Shaping a minibinder against a fungal rhodanese domain

Let's begin with the surface our binder covers. It belongs to a rhodanese domain-containing protein from Fungi incertae sedis, and it is built from loops, short stretches of helix and a little strand, mixing hydrophobic side chains with charges of both signs. The binder has 84 residues and meets it mainly through its third and fourth helices and the loop that follows.

Here is the target: MSSTSTGTGTGTGNSTSLLVSASWLHDHLNQVKVLDCSWHLPTVKRSASSEFAKAHIPTAQFFDIDEIKDLARADLPHMLPPPEFFAAAMDRFGIASNDHVVVYDTAGVGPACRVLWTFHAMGHNCVSVLNGGLPAWMAHGYKTEAGLSAVTAADQATRAAHQEKDSNVNTIRSRSSSSCSNDDDVSAREKLPLYTSQPKHDLVCSYTDIVGNIEQLKTSNGSKGCQIVDARPRMRFTGQAPEIRPGLSSGHMPYAVSVPSSEVVAMTQLEPSPYSDSNNDVSNVTEVQVLKSPEQIRALFEAAGIDLDRPITTTCGSGVTAAILYFALLNAGVPQKNLTLFDGSWTEYALNPVSEIVKDI

And here is the starting binder: MADARLSLAEVFEEAEEMADDGERSEEIEEFIRDNADYFFERDEKKRFERSAESGSPRALLEMLEYVLQFRGWDDDDDDYRRRR

Structure prediction before any mutation:
């Protein structure tokens, strides 16, 4: 008789790993909630929702970062959603506050990190990133599923019918079954515990916070306050390349340090698993983007002049790649209480005409 | 200095057209060096060199797409979309 404790590792969420492997996820699929968090720049001519419909990890649902955001802040991309809006989205996913959530994307380690930070900002710490994302899953030869996420289909139908007064939570009203258009899976969801967001304001840095922090750094000659780490490409940080948004100045915040998010990930070769559920003959080796080791990440930040024992605020263009640095620092052993993310990032900072901008000439 | 530098997205679109037109990987490589090399971070430049050594236009395009997507995750801006 085999013991239930003979499996690999603990199998529990954040207490055992912020990163999970494709093989671990395959073995624990019925014990976790899986979210596809993919997002693509429009000019790449890819649609994350269309790709989800073609192939996703079994049981996965689609977390649309363009929809699950602060809809009242149309002036800034991807801002953290209001706690109640997030909770309603979780109820629609059938995700409880104590569920272990695994987030992934089609790049490897990318936008999924933003969603992990969003869960953390809502007080939900039992969240893991699939290292290598969908590519790693496919490289192991594991099966995928097809079809729209039920939430995506319901949202499309609800949005087409919605003509009421402005309401932040029209069709995502917790505890109400009035959003139900059918008696199938909706009835089963009414039996699940309602999601409760527990906002962690200390994980979120506002514009006012970053300006105050910059003043603290100035008055202490860099010895006090949060260290600011910028995930944008180095040439945009220095001011030598323009920002993509017309009229937005490049450069950086005073006292900020450049650690482009691409430096915390690496392409690696994964050999196919001897066990394969795939219908495809996968050739021997697939190159997959993964997070660098904790040791490599520590060396990277220390070489950039960051003291890993002091508080760090991550920033970037709009708050997505800053979450990649946030996740990398967590994996390097930096306590969550020492990390915050400037959600408005360079877009918000540089749009304000009073913001001080540093450039190389 | 050149005032009309191509954006990384424009470099990708042109490289894609070159490949569709059947241009050789060496010509696509040279185009990328002339127009995008200054954008690459250290590890991205190493990947570019490996892709160039493969002699495959597809490998060069995949590398550019990777870099473009990585940078673009922060830059979902309605003004940028409307221009394209």
């Amino acid at each position: 008789m085999s013991s239930t404790s003979t499996g690999t590792g603990t199998g529990t969420g954040n207490s055992t790993s912020l990163l999970v492997s494709a093989s671990w996820l395959h073995d624990h699929l019925n014990q976790v909630k899986v979210l596809d968090c993919s997002w693509h720049l429009p000019t790449v001519k890819r649609s994350a929702s269309s790709e989800f419909a073609k192939a996703h990890i079994p049981t996965a649902q689609f977390f649309d970062i363009d929809e699950i955001k602060d809809l009242a802040r149309a002036d800034l991309p991807h801002m953290l959603p209001p706690p109640e809006f997030f909770a309603a989205a979780m109820d629609r996913f059938g995700i409880a506050s104590n569920d272990h959530v695994v987030v992934y994307d089609t790049a490897g380690v990318g936008p999924a990190c933003r969603v992990l930070w969003t869960f953390h900002a809502m007080g939900h710490n039992c969240v893991s990133v699939l290292n290598g994302g969908l590519p790693a899953w496919m490289a192991h030869g594991y099966k995928t599923e097809a079809g729209l996420s039920a939430v995506t289909a319901a949202d499309q139908a609800t949005r087409a019918a919605h003509q009421e007064k402005d309401s932040n939570v029209n069709t995502i009203r917790s505890r109400s079954s009035s959003s139900c258009s059918n008696d199938d899976d909706v009835s089963a969801r009414e039996k699940l515990p309602l999601y409760t967001s527990q906002p962690k304001h200390d994980l979120v840095c506002s514009y006012t916070d970053i300006v105050g922090n910059i003043e603290q750094l100035k008055t202490s000659n860099g010895s006090k306050g949060c260290q600011i780490v910028d995930a944008r490409p180095r040439m945009r940080f220095t001011g030598q390349a323009p920002e993509i948004r017309p009229g937005l100045s490049s450069g950086h915040m005073p006292y900020a340090v450049s650690v482009p998010s691409s430096e915390v990930v690496a392409m690696t070769q994964l050999e196919p698993s001897p066990y394969s559920d795939s219908n495809n003959d996968v050739s021997n080796v697939t190159e997959v983007q993964v997070l660098k080791s904790p040791e490599q990440i520590r060396a990277l930040f220390e070489a950039a002049g960051i003291d890993l024992d002091r508080p760090i605020t991550t920033t970037c263009g709009s708050g997505v790649t800053a979450a990649i640095l946030y996740f990398a620092l967590l994996n390097a052993g930096v306590p969550q209480k020492n990390l915050t993310l400037f959600d408005g990032s360079w877009t918000e900072y540089a749009l304000n005409p009073v913001s001080e901008i540093v450039k190389d000439i | 200095m050149a005032d009309a530098r191509l954006s990384l997205a424009e470099v990708f679109e042109e490289a894609e057209e070159m490949a569709d037109d059947g241009e050789r990987s060496e010509e696509i490589e040279e185009f990328i060096r002339d127009n995008a090399d200054y954008f690459f971070e250290r590890d991205e430049k190493k990947r570019f060199e490996r892709s160039a050594e493969s002699g495959s236009p597809r490998a060069l395009l995949e590398m550019l797409e990777y870099v473009l997507q990585f940078r673009g995750w922060d830059d979902d801006d309605d003004d940028y979309r409307r221009r394209r």

Every structure and every change in binding we discuss is a computed prediction, and none is a measurement. Each trial mutates the best design so far, which we call the baseline, and is compared with it.

1. We start with Ala59 to Arg, in the binder's fourth helix, where the alanine has no steady contact with the target. The variant is predicted to be affinity-enhancing and becomes the baseline. The arginine only grazes target Asp281, while binder Asp74 gains a backbone hydrogen bond with target Ser318. A positive charge near an acidic residue may help, but so faint a contact is a thin explanation.

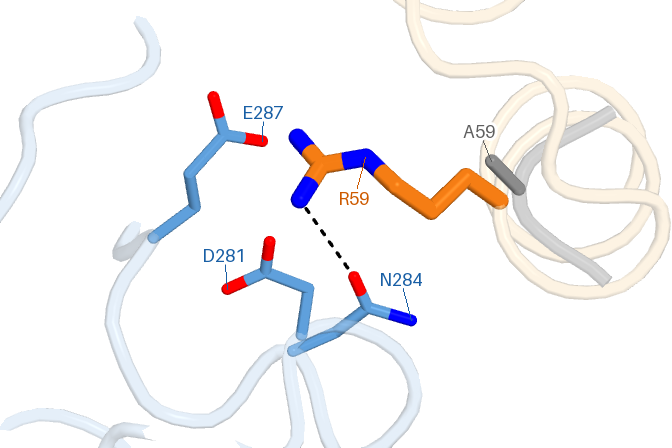
Ala59 to Arg near target Asp281, Asn284 and Glu287, with the old side chain in gray, the new one in orange and target residues in blue. Throughout, dashed lines are the polar contacts of just the one model drawn; the discussion ignores those that don't recur across predictions.

2. Along the same helix we try Leu68 to Arg. The leucine rests against target Leu41 and Val44. The variant's predicted affinity falls sharply, and we keep the leucine. No reliable pose emerges; the likely difficulty is pushing a charged group against a hydrophobic patch.

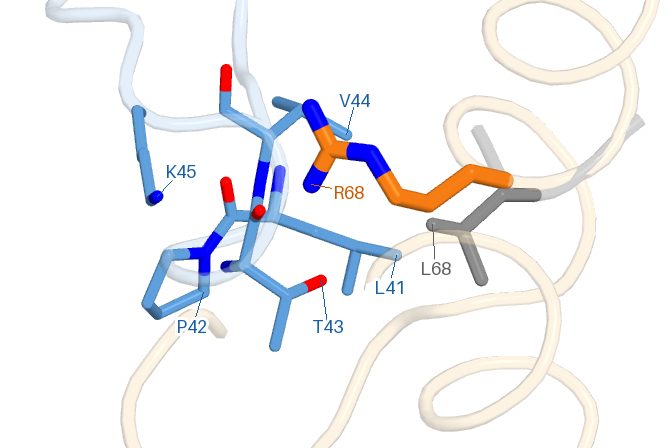
Leu68 to Arg, laid onto the earlier pose, with target Leu41, Val44 and Lys45.

3. Next is Asp75 to Asn, in the loop after that helix. The aspartate forms a salt bridge with target Arg236, touches Ile244 and sits near the like-charged Glu243. For this binder, the modelled association is disfavored relative to the baseline, so the aspartate stays. Asparagine only brushes those residues. The pose shifts, and binder Asp74 takes over Arg236 while losing contacts with target Gly317 and Val320. The charge at 75 probably helps hold the loop in register.

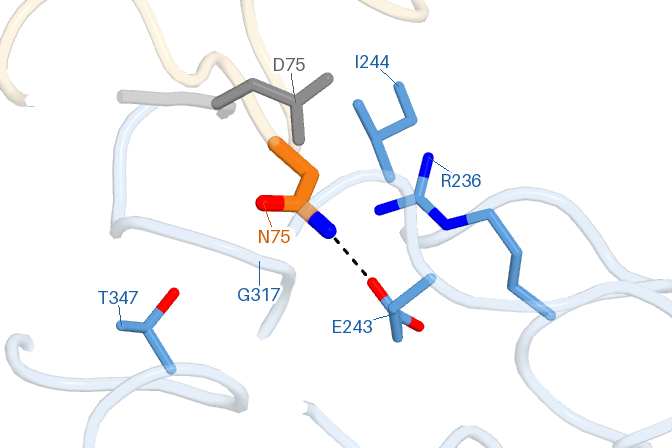
Asp75 to Asn, with target Arg236, Glu243 and Ile244.

4. Now we combine Asp43 to His, Asp77 to Tyr and Arg83 to Met. Asp43, in the third helix, pairs with target Lys292; loop residue Asp77 touches target Trp39 near Asp66; and Arg83, in the fifth helix, hydrogen bonds to the backbone of target Ile244. The variant is predicted to be affinity-preserving, and the baseline stands. The histidine hydrogen bonds to target Ser262, the tyrosine meets Pro42 and the methionine meets Ile244. The new contacts may simply offset the lost ones.

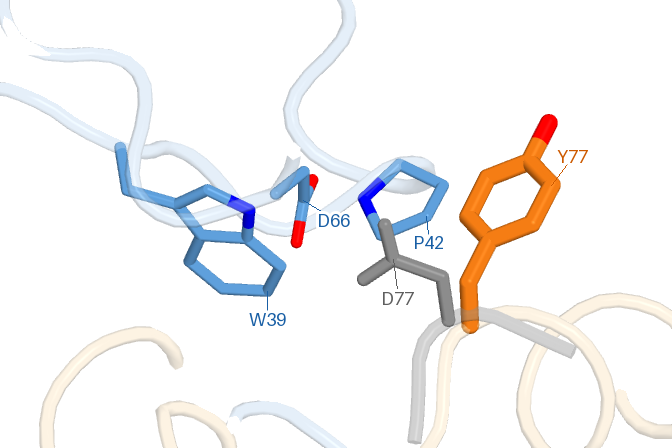
Asp77 to Tyr, with target Trp39, Pro42 and Asp66.

5. Take Glu62 to Leu, Trp73 to Ile and Asp74 to Asn. Glu62 has no steady partner. Trp73, ending the fourth helix, nestles among target Trp39, Ala107, Gly110, Pro111, Val320, Thr321 and Ile324, and Asp74 hydrogen bonds into the target's segment from Ser318 to Thr321. Predicted affinity drops steeply, and we discard the set. There is no dependable pose. Isoleucine probably cannot fill the tryptophan's space, and asparagine removes a charge, but we cannot apportion the blame.

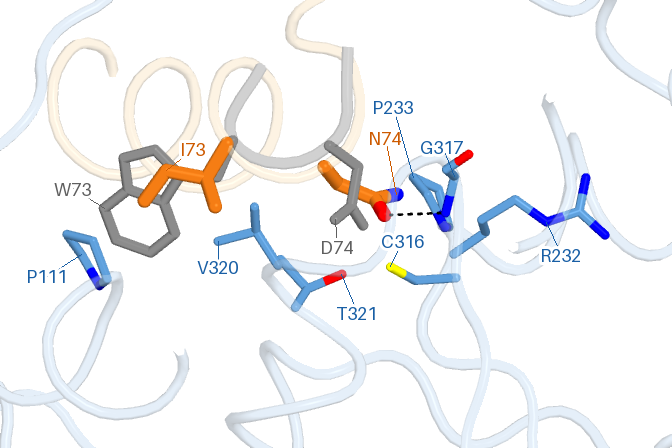
Trp73 to Ile and Asp74 to Asn, with target Pro111, Cys316, Gly317, Val320 and Thr321.

6. Here we try Glu65 to Tyr, in the fourth helix. The glutamate touches target Val44 and forms a salt bridge with Arg46. The computed association is weaker than the baseline's, so glutamate remains. Tyrosine still touches Val44 and hydrogen bonds to target His40 and Arg46, but binder Gln69 and Asp74 lose hydrogen bonds. A neutral ring seems a poor substitute for the charge pair.

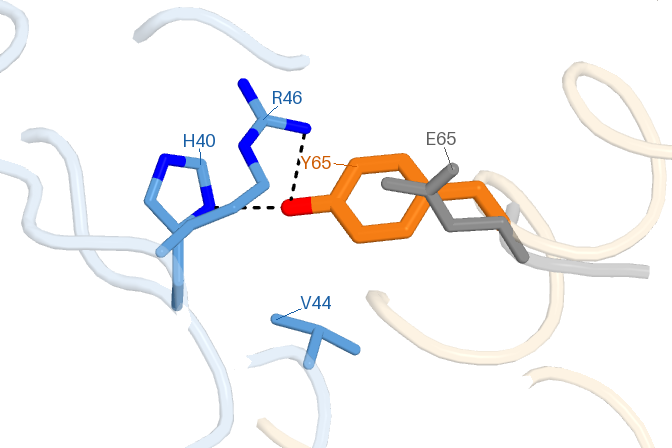
Glu65 to Tyr, with target His40, Val44 and Arg46.

7. We turn to Arg47 to Lys, Arg71 to Met and Tyr80 to Gln, in the third, fourth and fifth helices. Arg47 lies against target Met267, Arg71 against Pro233, and Tyr80 against Leu41 and Ile244. The variant is predicted to be strongly affinity-lowering and is set aside. It yields no trustworthy pose. Each mutation removes a flat group, guanidinium or aromatic, so lost packing is plausible, though none is tested alone.

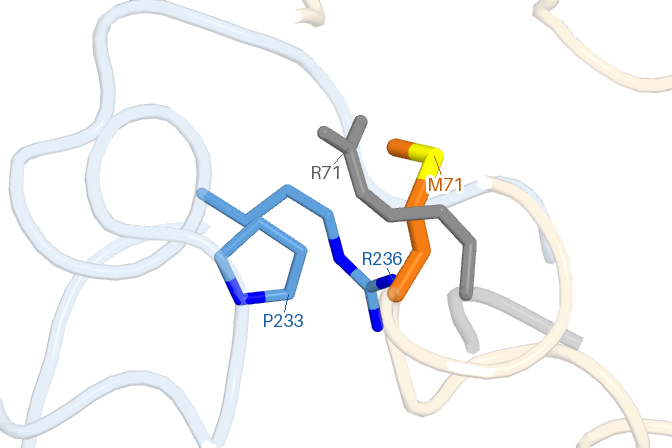
Arg71 to Met, with target Pro233 and Arg236.

8. Consider Arg47 to Tyr with Gly72 to Ala. The arginine contacts target Met267, and the glycine, in the fourth helix, just skims target Trp39 and Leu41. Predicted affinity increases, and both mutations enter the baseline. Tyrosine keeps the Met267 contact, alanine settles against Leu41, and in a shifted pose binder Glu44 reaches target Ser262. Aromatic rings suit methionine, and alanine adds a methyl group while favoring a helix, so either could be responsible.

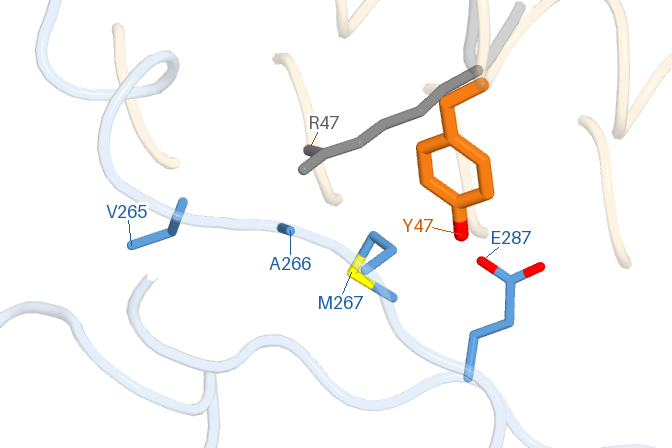
Arg47 to Tyr, with target Val265, Met267 and Glu287.

9. Now come Lys46 to Glu, Asp74 to Ser and Asp79 to Glu. Only Asp74 has steady contacts, with target Cys316, Gly317, Ser318 and Thr321. The modelled association is heavily disfavored, and the baseline is unchanged. The pose moves, and none of the new residues holds on to the target. Losing the aspartate's hydrogen bonds is the natural suspect, though the other mutations may contribute.

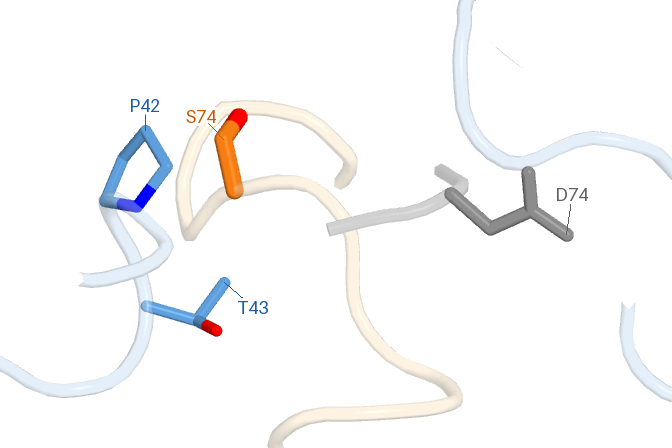
Asp74 to Ser, with the old binder laid onto the new pose and target Pro42 and Thr43 drawn.

10. We pair Phe70 to Leu with Asp74 to Glu. Phe70, in the fourth helix, covers target Ser261, Ser262 and Val265, while Asp74 hydrogen bonds to target Gly317, Ser318 and Thr321. The variant is predicted to be markedly affinity-lowering, so we keep neither. Leucine hardly reaches the surface. Glutamate retains bonds to Gly317 and Thr321 but not Ser318, and binder Glu41 loses its salt bridge with target Arg234. The smaller hydrophobe, the longer acid or both may fit poorly.

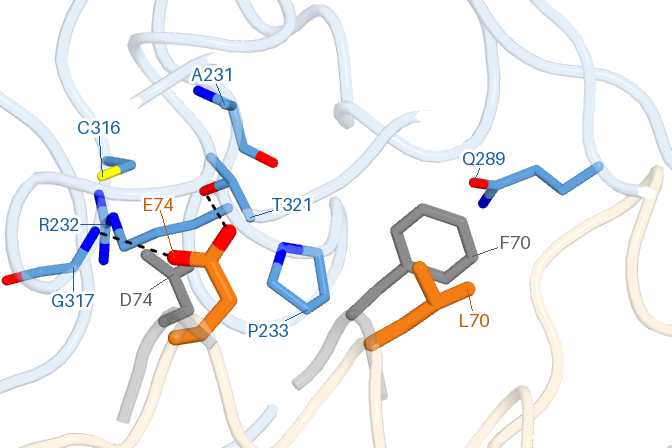
Phe70 to Leu and Asp74 to Glu, with target Arg232, Pro233, Gln289, Gly317 and Thr321.

11. Next are Ala2 to Pro, near the binder's N terminus, and Pro57 to Ala, in its fourth helix. Neither has a steady target contact. Predicted affinity is maintained, and the baseline stays. The replacements make no steady contact either, which fits positions outside the interface.

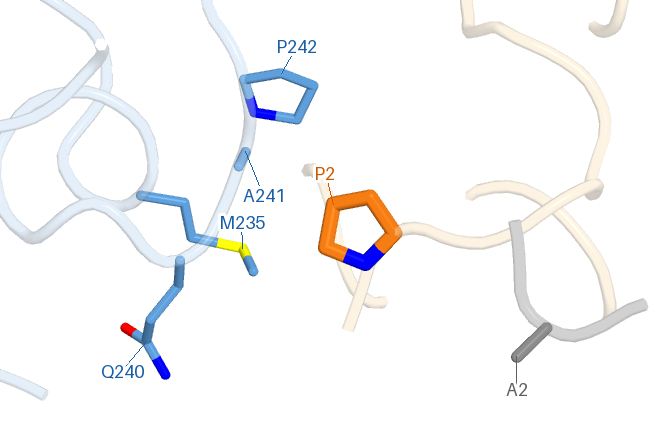
Ala2 to Pro, with the old binder laid onto the new pose and target Met235, Gln240, Ala241 and Pro242 drawn.

12. Ala2 to Pro returns, with Ala4 to Met and Asp43 to Ser. The alanines have no steady partners, and Asp43 forms its salt bridge with target Lys292. The computed association is favored over the baseline, and all three are carried forward. Serine hydrogen bonds to both Lys292 and target Glu263, and binder Arg59 gains a hydrogen bond to target Thr286. A small hydroxyl plausibly suits this spot between opposite charges. Proline and methionine make no steady contact, but serine's share is not isolated.

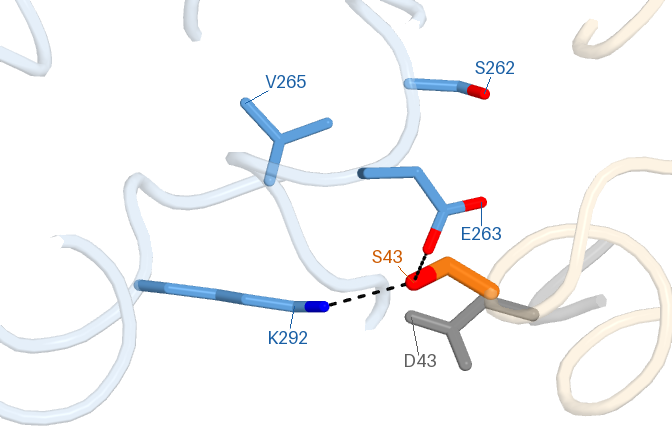
Asp43 to Ser, with target Ser262, Glu263 and Lys292.

13. Now we try Asp74 to Ser by itself. In this baseline the aspartate touches target Gly317 and hydrogen bonds to Thr321. The variant is predicted to be severely affinity-lowering, and the aspartate stays. Serine keeps only the Gly317 contact, the pose shifts, and binder Asp76 loses its hydrogen bond to target His78. This mutation alone is costly, probably because serine lacks the carboxylate's reach and charge.

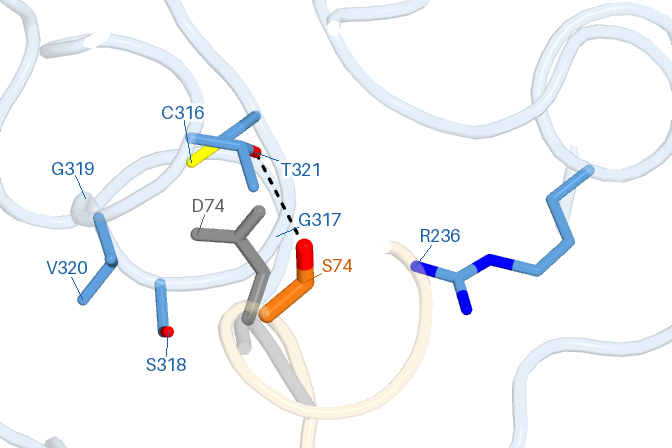
Asp74 to Ser, with target Cys316, Gly317, Ser318 and Thr321.

14. We combine Asp74 to Ser with Asp78 to Glu. Asp74 again starts against target Gly317 and Thr321, and Asp78, in the fifth helix, grazes target Pro77. Predicted affinity decreases, and we retain the baseline. Serine bonds through its backbone to target Ser318 but loses Thr321, and the glutamate finds no steady partner. The backbone bonding may explain why the loss is milder than with serine alone.

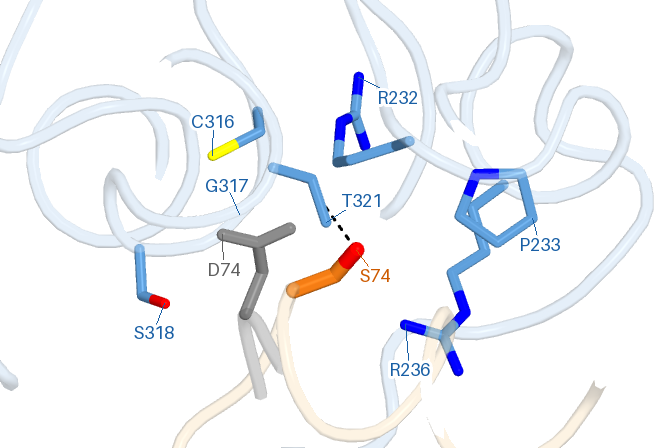
Asp74 to Ser, with target Arg236, Gly317, Ser318 and Thr321.

15. Here Asp74 to Ser accompanies Asp3 to Pro. Asp3 has no steady contact, and Asp74 has the same partners as before. The modelled association is disfavored, so neither is adopted. The pose shifts, serine merely brushes target Arg245, and binder Trp73 loses target Val320. The loop again seems to lose its anchor, though the contacts do not explain why this costs less than serine alone.

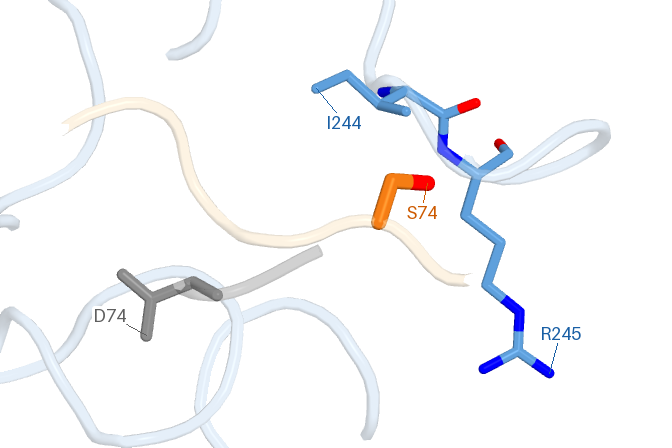
Asp74 to Ser, with the old binder laid onto the new pose and target Ile244 and Arg245 drawn.

16. Back in the third helix, we try Ser43 to Tyr and Glu44 to Leu. Ser43 hydrogen bonds to target Glu263 and Lys292, and Glu44 to target Ser262. The variant is predicted to be strongly affinity-lowering and is dropped. No credible pose appears. Tyrosine may be too large, although the smaller histidine ring was tolerated in trial 4, and leucine cannot make glutamate's hydrogen bond. Either could account for the loss.

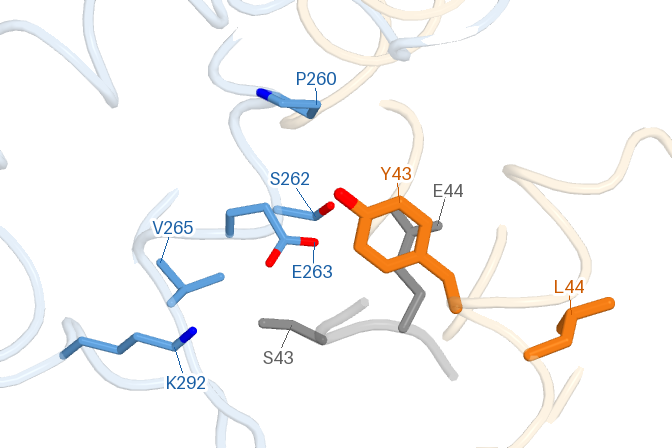
Ser43 to Tyr and Glu44 to Leu, laid onto the earlier pose, with target Ser262, Glu263 and Lys292.

The best design overall is therefore the one from trial 12, carrying Ala2 to Pro, Ala4 to Met, Asp43 to Ser, Arg47 to Tyr, Ala59 to Arg and Gly72 to Ala. It is predicted to bind far better than the start, with a confidently modelled interface.

Here is its sequence: MPDMRLSLAEVFEEAEEMADDGERSEEIEEFIRDNADYFFERSEKKYFERSAESGSPRRLLEMLEYVLQFRAWDDDDDDYRRRR

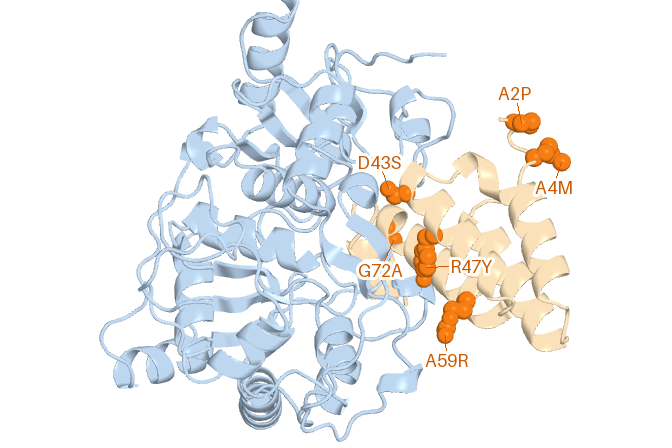
The final complex, with the target in pale blue, the binder in pale orange and side chains that differ from the start as orange spheres.

So what does this target want? The predictions favor an aspartate at binder position 74, against target Gly317 and Thr321, with acids at 75 and 65 to pair with target Arg236 and Arg46. Those positions were each tested singly, as was 59, where arginine is preferred to alanine.

With less certainty, because the mutations came in groups, they favor Trp73 in the largely hydrophobic pocket around target Pro111 and Val320, Phe70 over target Val265, Tyr47 on target Met267 and Ala72 against target Leu41. Binder Ser43 and Glu44 supply hydrogen bonds to the polar patch of target Ser262, Glu263 and Lys292.

The predictions argue against arginine in place of binder Leu68, against neutral replacements for the anchoring acids, and, more tentatively, against shrinking the aromatic side chains or crowding that polar patch with bulky, hydrophobic ones.